An antibody Fv against a PqqD family chaperone

The starting design was an antibody Fv that sat across helices and neighbouring loops of its target, the lasso peptide biosynthesis PqqD family chaperone of Paenibacillus rhizovicinus. All structures and outcomes here were computed rather than measured, and real binding may differ.

Target sequence: MSAERFHVKDRIVRSNELLASDMNGEKVLMSVKNGKYYNLGTIGGRIWELIERPASMERIVETLLEEFSVDESACLAQVTAFMTHLHRESLVQRFDVDSE

Starting design: VH: EVQLQESGPSLVKPSQTLSLTCSVTGDSKTNARYSWIRKFPGNKLEYMGYIFFGDSYDYHPSLKSRISITRDTSKNQHYLQLSSVTTEDTATYYCANNGYKYWGEGTLVTVSA VL: DIVLTQSPATLSVTPGDSVSLSCRASQSVDDYLHWYQQKSHESPRLLIKYEDKRASGIPSRFSGSGSGTDFTLSINSVETEDFGMYFCQQSQLYVYTFGGGTKLEIK

Computed backbone of the complex, before any changes:
């Protein structure tokens, strides 16, 4: 995907063919394609749960603000950076409602 | 703890612009979503639109040529402007924040000649 | 636009009864379906968000269920303070829409 930035109305969903496990409250992913393990941490693990089905960036940010004591002034930027990283690693994909 | 209060005129003449202010008080300093909803006579609710962190918005398609939702985070306020009003815009106007958990008390606006 | 149809329009019950209120969507809204209560002379109050998640401070006698296009709000053992209007609302697609409401009234 040539667009690397996510916008608040974008919907995001997990990529196919990933394995996940919980380790001490932290989500760990294995990508067979990349040959890598990814420790998402507690908040990253929560984001991973939220995108089991397509979820908007707005829903993700609002949920994190409600559930965690995160810095609201930076929350959107931090979630955007996290999702951009996961997208570069092919762990998530943009779900485009209009492309259907 | 978070409290929202609408303010503005209760009577507006047709063809004028309705301007309302939502003031937010309480322990929460910032909200992600700044929404306006109205309730018509007969208990019908309409989601007029919202902004998200000031960078994103969505307006009801029937309103988008005459609605504006804006905010001033330094004042903890957000605003509704609805131009070219008619008697069909008579309603109780509510502001809402945080996934619609916090609603203002509502303000009745009557559009009458 | 996604049309939400609530039924019945009015439900008359005696305190202590258990009731179910229906909301049907014209197309799937996934779990982006929320329920509000509005009593006379009050602002709406969020009861259930995202299909089945009770908002904070909402009594456990309120519960939500359903999926996709068919949703139910259940009130177990109605109390006198529960009478009023109930609305469903979807946030799956822009524009967000509300149902026409169900009035819960004393028999």
């Amino acid at each position: 995907m040539s667009a690397e930035r996510f916008h608040v109305k974008d919907r995001i969903v997990r990529s196919n063919e990933l394995l996940a496990s919980d380790m001490n409250g932290e989500k760990v992913l294995m990508s067979v394609k990349n040959g890598k393990y990814y420790n998402l941490g507690t908040i990253g693990g929560r984001i991973w749960e939220l995108i089991e089905r397509p979820a908007s960036m707005e829903r993700i940010v609002e949920t994190l603000l409600e559930e965690f004591s995160v810095d609201e002034s930076a929350c959107l930027a931090q979630v955007t950076a996290f999702m951009t990283h996961l997208h570069r690693e092919s762990l998530v994909q943009r779900f485009d409602v209009d492309s259907e | 703890e978070v409290q929202l209060q609408e303010s503005g005129p209760s009577l507006v003449k047709p063809s004028q612009t309705l301007s309302l202010t939502c003031s937010v008080t309480g322990d929460s300093k910032t909200n992600a979503r700044y929404s306006w909803i109205r309730k018509f006579p007969g208990n019908k609710l309409e989601y007029m639109g919202y902004i998200f962190f000031g960078d994103s918005y969505d307006y009801h398609p029937s309103l988008k040529s005459r609605i504006s939702i804006t905010r001033d985070t330094s004042k903890n306020q957000h605003y509704l402007q609805l131009s070219s009003v008619t008697t069909e815009d008579t309603a109780t106007y509510y502001c809402a924040n945080n996934g619609y958990k916090y609603w203002g008390e509502g303000t009745l606006v009557t559009v009458s000649a | 636009d996604i049309v939400l149809t609530q039924s019945p329009a009015t439900l008359s019950v005696t305190p202590g009864d258990s009731v179910s209120l229906s909301c049907r969507a014209s197309q799937s809204v996934d779990d982006y379906l929320h329920w509000y209560q509005q009593k006379s002379h009050e602002s709406p109050r969020l009861l259930i968000k995202y299909e089945d998640k009770r908002a904070s401070g909402i009594p456990s006698r309120f519960s939500g269920s359903g999926s996709g296009t068919d949703f139910t709000l259940s009130i177990n053992s109605v109390e006198t303070e529960d009478f009023g209007m109930y609305f469903c609302q979807q946030s799956q697609l822009y524009v967000y829409t509300f149902g026409g409401g169900t009035k819960l009234e004393i028999k």

Numbering is sequential along each chain. Binder residues are marked heavy or light, and all others belong to the target.

Heavy Arg33 formed salt bridges with Glu58 and Glu62, and heavy Tyr50 hydrogen-bonded to Lys9 and Glu58. Heavy Phe52 lay against Val8, Glu58, Val61 and Glu62, with heavy Phe53 on Val61 and Leu76. Light Asp30 paired with Arg53, light Asp31 with Arg53 and Arg59, and light Lys49 with Glu66. Light Tyr32 and light Tyr50 rested on Arg59, while light Gln92 hydrogen-bonded to Arg11.

The first mutant, heavy Y50W with light Y50N, gave a large predicted loss. It could not be placed reliably on the target, so its contacts were unknown. Tryptophan lacks the hydroxyl that heavy Tyr50 offered to Lys9 and Glu58, and asparagine lacks the ring that light Tyr50 laid against Arg59. Either could have mattered, and the starting design remained the parent.

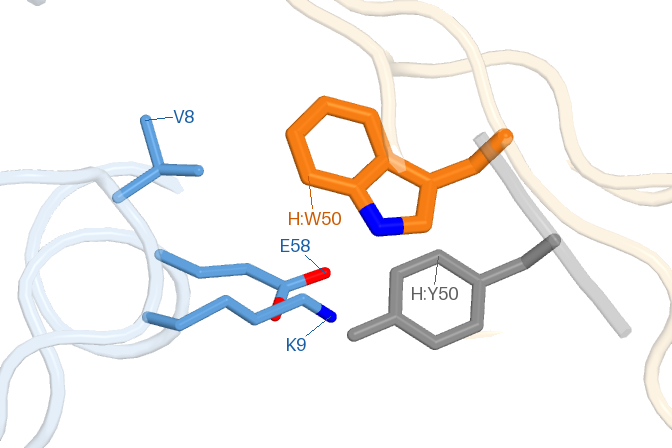
Heavy Y50W, with the old side chain in gray, the new one in orange, and target Val8, Lys9 and Glu58 in blue. These views use one predicted model apiece and draw its polar contacts as dashes; the text goes by what most predictions agree on, which may be fewer bonds.

Heavy F52I with light D30N produced a predicted loss, again without a dependable pose. Branched isoleucine may have fitted poorly where the flat ring had spanned Val8 and the helix, and neutral asparagine could not keep the salt bridge to Arg53.

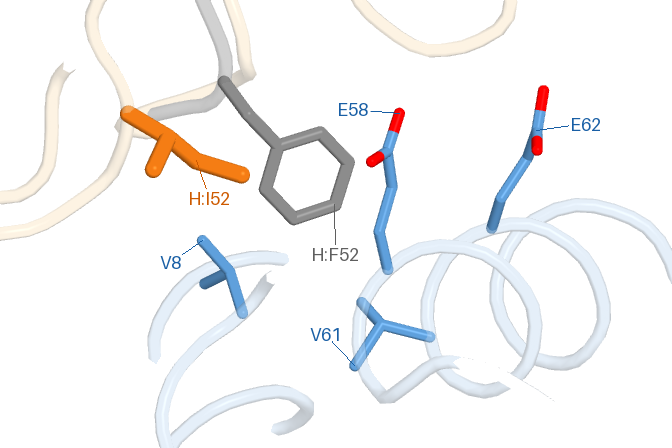
Heavy F52I beside target Val8, Glu58, Val61 and Glu62.

Pairing heavy S56F with light D31F led to a large predicted loss. The binding position was uncertain, leaving only the parent's contacts as a guide. A bulky ring may have crowded Val8, where the small serine had sat, while replacing light Asp31 removed a countercharge for Arg53 and Arg59.

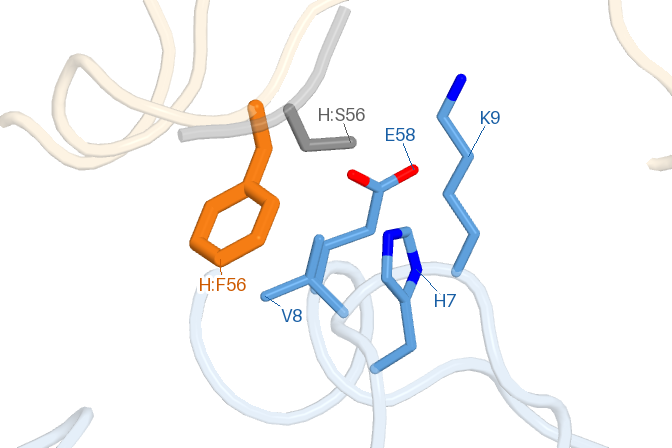
Heavy S56F near target His7, Val8, Lys9 and Glu58.

Heavy F52D with light Y32F also brought a large predicted loss, and no trustworthy placement emerged. The light substitution kept the ring that had met Arg59. The heavy one was the likelier problem, since it would put a negative charge among valines and beside Glu58 and Glu62.

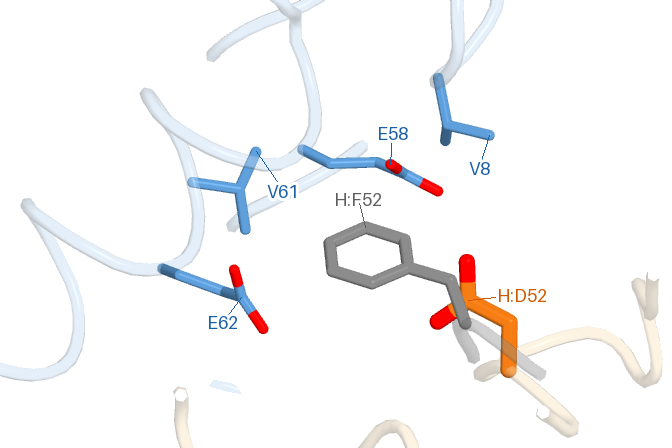
Heavy F52D laid onto the parent's pose, with target Val8, Glu58, Val61 and Glu62.

With heavy F52L and heavy Y57F, the prediction was essentially unchanged. The Fv shifted, and leucine kept only Val8 of the former ring's partners. Heavy Tyr57 had grazed Lys9, whereas its replacement made no lasting contact. Heavy Tyr50 lost its hydrogen bonds, but heavy Lys29 reached Asp71, heavy Ala32 met Glu72, and light Tyr50 bonded to Glu62. These changes may have balanced out, and the parent was retained.

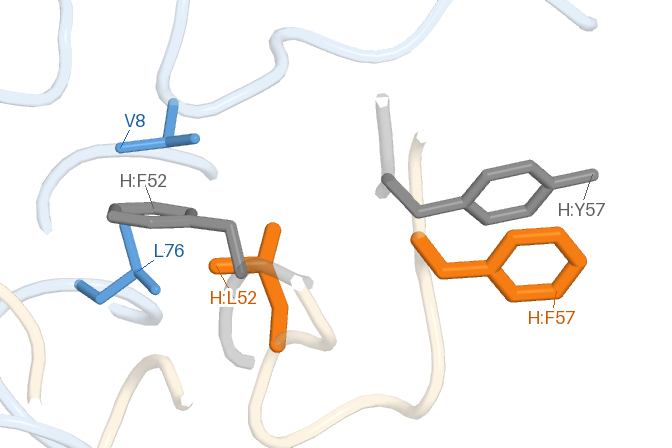
Heavy F52L and heavy Y57F, with the old binder laid onto the new pose, near target Val8 and Leu76.

The mutant carrying heavy S56K and light S91Y showed a predicted loss. Its pose was too uncertain to read. Both substitutions enlarged a serine, one against Val8 and the other just within reach of Arg11, so crowding was plausible. The lysine might also have been repelled by Lys9.

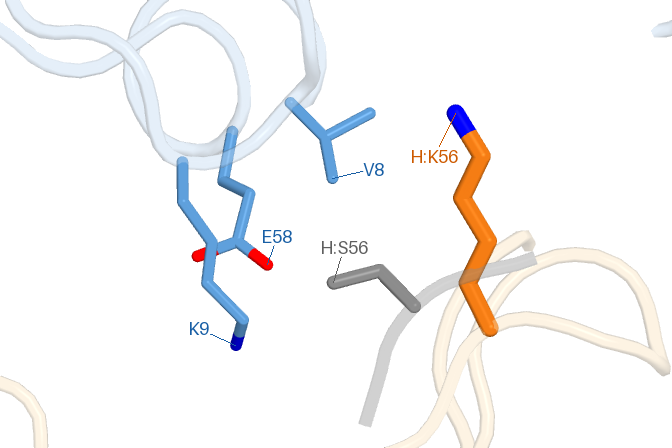
Heavy S56K laid onto the parent's pose, with target Val8, Lys9 and Glu58.

Heavy F53L with heavy G54D gave a predicted gain and became the parent. Leucine kept the contact with Leu76 and exchanged Val61 for Glu72. Aspartate touched Val8 and Leu76, where glycine had made no consistent contact, and heavy Lys101 gained a salt bridge to Glu66. The loop may have fitted better with its bulk redistributed, although neither substitution was tested alone.

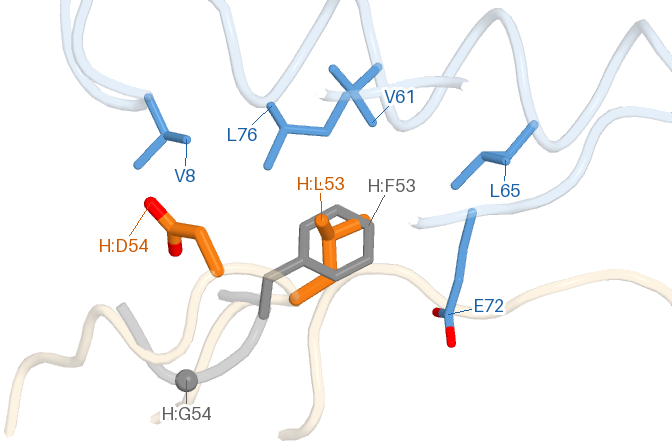
Heavy F53L and heavy G54D among target Val8, Val61, Leu65, Glu72 and Leu76.

Adding heavy Y57D and light Q92F yielded another predicted gain, and both were carried forward. Heavy position 57 had no stable partner before or after. Light Phe92 kept the backbone hydrogen bond to Arg11 and replaced glutamine's side-chain bond with packing against Arg11 and Val97. An aromatic ring suits both arginine's flat end and a nonpolar valine, which may have outweighed heavy Asp54 leaving Leu76 and light Tyr32 leaving Arg11.

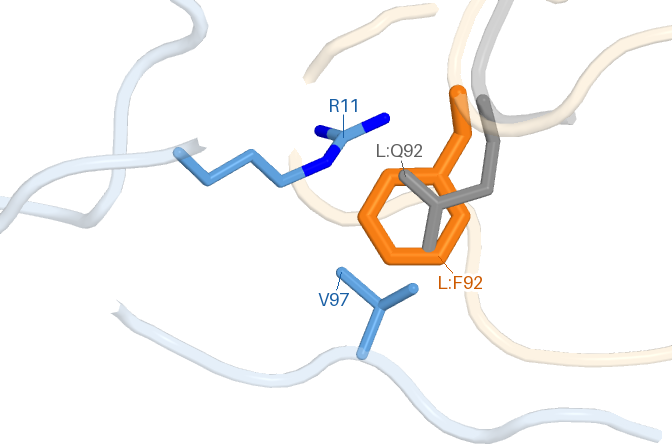
Light Q92F beside target Arg11 and Val97.

Heavy N31G together with light Y32I resulted in a predicted loss. Light Tyr32 had lain against Arg59 and hydrogen-bonded to the backbone of target Ser56, whereas isoleucine only brushed Arg11 and Arg59. Heavy Gly31 made a backbone hydrogen bond to Glu72, and heavy Gly99 gained one to Glu62. New hydrogen bonds were therefore no guarantee of improvement.

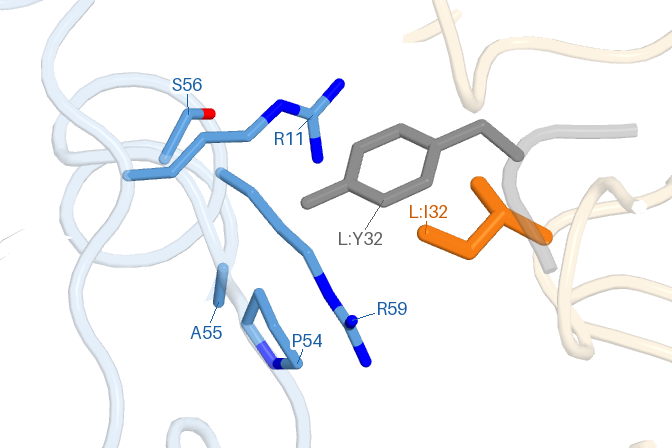
Light Y32I with target Arg11, Pro54, Ser56 and Arg59.

For heavy T30N with light D30Y, the outcome was a predicted gain, making this mutant the parent. Threonine had scarcely reached Leu65, but asparagine packed against it, bonded to its backbone, and used its own backbone to bond to Glu72. Light Tyr30 gave up the Arg53 salt bridge to lie on Pro54 and Phe95, both natural partners for an aromatic ring. Light Tyr32 also gained a bond to the Pro54 backbone. Either chain could have supplied the benefit.

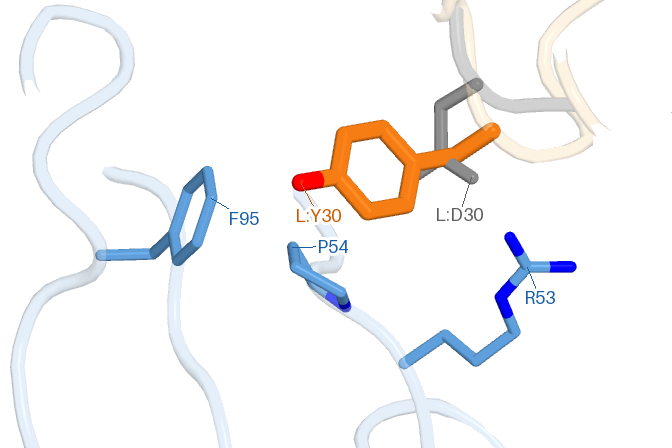
Light D30Y near target Arg53, Pro54 and Phe95.

Heavy F52D combined with heavy S56I caused a large predicted loss. The Fv moved, leaving aspartate only glancing Val8, and isoleucine faintly touching Arg5 instead of serine's neighbours His7, Val8 and Lys9. Heavy Asn30 lost its packing on Leu65 and its bond to Glu72. Both mutants with aspartate at heavy position 52 thus fared badly, consistent with repulsion from the nearby glutamates.

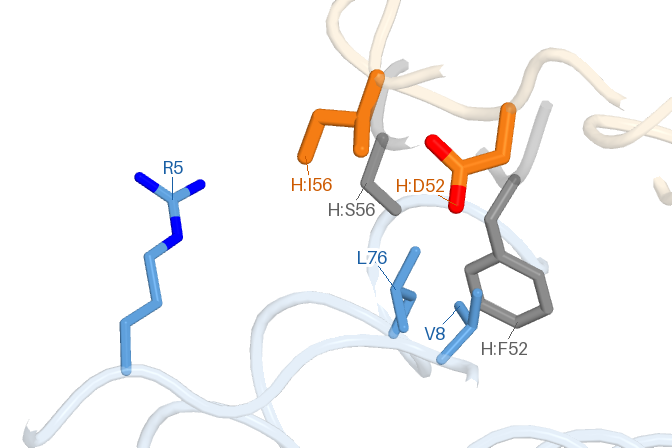
Heavy F52D and heavy S56I, with the old binder laid onto the new pose, near target Arg5, Val8 and Leu76.

Heavy F52Y with light F92N came out as a predicted loss. Tyrosine kept Val8 and Glu58 and reached Leu76, but left Val61 and Glu62, while heavy Arg33, Tyr50 and Asp54 each lost packing. Even an added hydroxyl may have disturbed this site. Light Asn92 hydrogen-bonded to Arg11 but lacked the ring's packing on Arg11 and Val97.

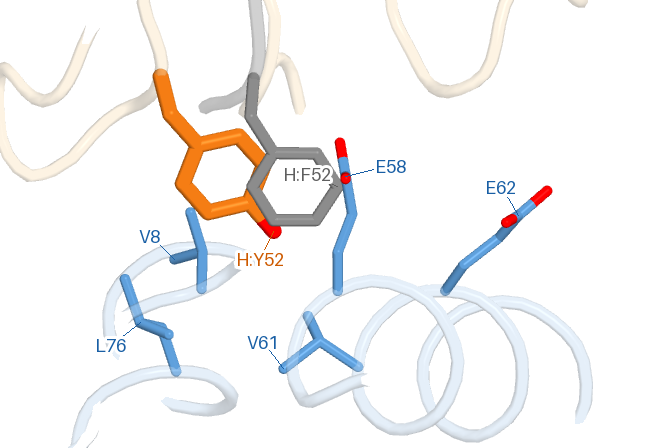
Heavy F52Y among target Val8, Glu58, Val61, Glu62 and Leu76.

When heavy F52L accompanied light F92N, a predicted loss followed as well. Leucine touched only Val8 and Lys9, heavy Arg33 lost its salt bridge to Glu62, and heavy Tyr50 lost its bond to Glu58. Light Asn92 behaved as before. Leucine had been tolerated earlier, which cast suspicion on the asparagine, but that had been with a different parent and partner substitution.

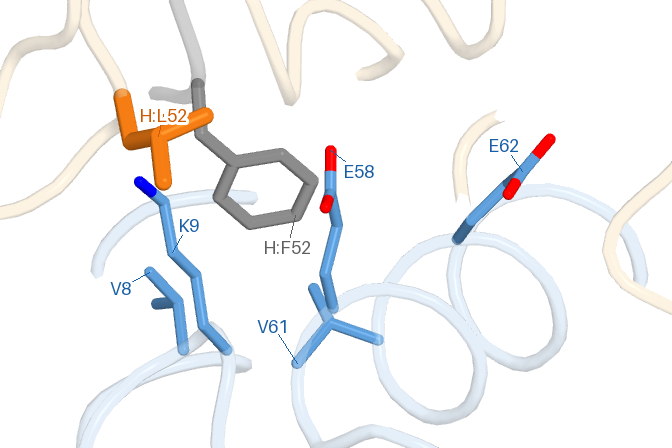
Heavy F52L with target Val8, Lys9, Glu58, Val61 and Glu62.

Light D31H and light Y50W together gave a large predicted loss. Histidine rested on Arg53 and replaced the salt bridge to Arg59 with a hydrogen bond, while tryptophan lay against Arg59 as tyrosine had. Losing a negative charge beside these arginines was a plausible cost, though the contacts changed too little to explain its size.

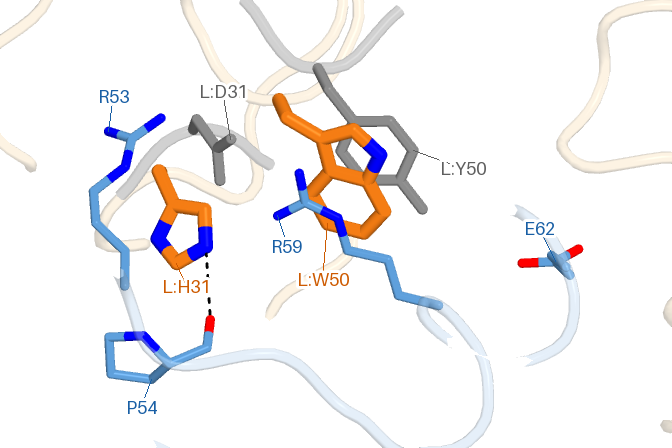
Light D31H and light Y50W near target Arg53, Pro54, Arg59 and Glu62.

Light Y32S with light Y96F delivered a predicted gain and became the parent. Serine surrendered tyrosine's bonds to the backbone of target Pro54 and Ser56 and hardly reached Arg59, and light position 96 lost its faint contact with Glu58. Elsewhere, light Phe92 spread onto Pro54 and Phe95. Lys9 gained a bond to the heavy Asp57 backbone but lost its bond to heavy Tyr50 and its salt bridge to heavy Asp58. The small serine perhaps made room for light Phe92 in a way that isoleucine had not, though light Y96F may have contributed too.

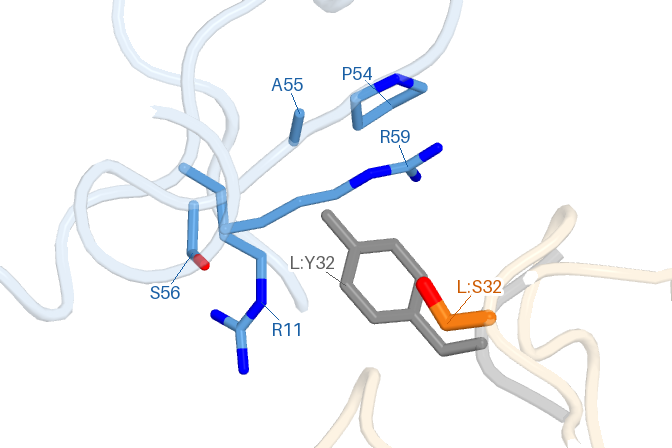
Light Y32S with target Arg11, Pro54, Ser56 and Arg59.

Heavy F52H with light E51Q incurred a large predicted loss. Histidine hydrogen-bonded to Glu58 and touched Val8 and Lys9 but left Val61 and Glu62, and heavy Leu53 came off Leu76. Light Gln51 only skimmed Arg53, where glutamate had formed a salt bridge. Poorer nonpolar packing and the missing charge could each have played a part.

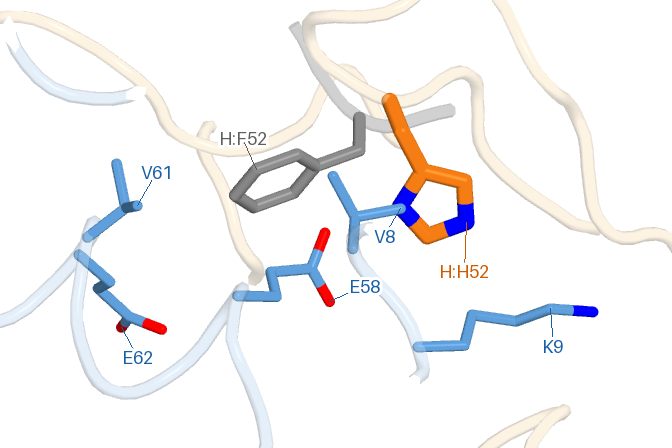
Heavy F52H among target Val8, Lys9, Glu58, Val61 and Glu62.

The best design overall carried heavy T30N, F53L, G54D and Y57D with light D30Y, Y32S, Q92F and Y96F. It showed a large predicted gain over the start, and its interface was modelled with confidence.

Final design: VH: EVQLQESGPSLVKPSQTLSLTCSVTGDSKNNARYSWIRKFPGNKLEYMGYIFLDDSDDYHPSLKSRISITRDTSKNQHYLQLSSVTTEDTATYYCANNGYKYWGEGTLVTVSA VL: DIVLTQSPATLSVTPGDSVSLSCRASQSVYDSLHWYQQKSHESPRLLIKYEDKRASGIPSRFSGSGSGTDFTLSINSVETEDFGMYFCQQSFLYVFTFGGGTKLEIK

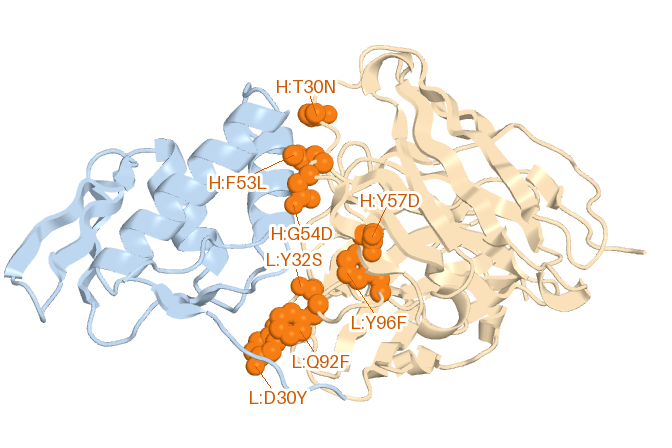
The final complex, with the target in pale blue, the binder in pale orange, and side chains that differ from the start as orange spheres.

On the heavy chain, the predictions favored phenylalanine at position 52, spanning Val8, Glu58, Val61 and Glu62. Around it, heavy Arg33 and heavy Tyr50 served the glutamates, heavy Leu53 and heavy Asp54 covered Leu76 and Val8, and heavy Asn30 reached Leu65 and Glu72. On the light chain, they favored aromatic rings at positions 30 and 92 over the patch of Pro54, Phe95 and Val97, with a small serine at 32. Acidic light Asp31 and light Glu51 met the basic patch of Arg53 and Arg59, light Tyr50 lay on Arg59, and light Lys49 paired with Glu66.

Because substitutions came in pairs, the things to avoid remained inferences. The predictions disfavored polar or charged replacements for heavy Phe52, bulky side chains at heavy position 56, tryptophan at position 50 of either chain, a small polar residue at light position 92, and removal of the negative charge at light position 31 or 51.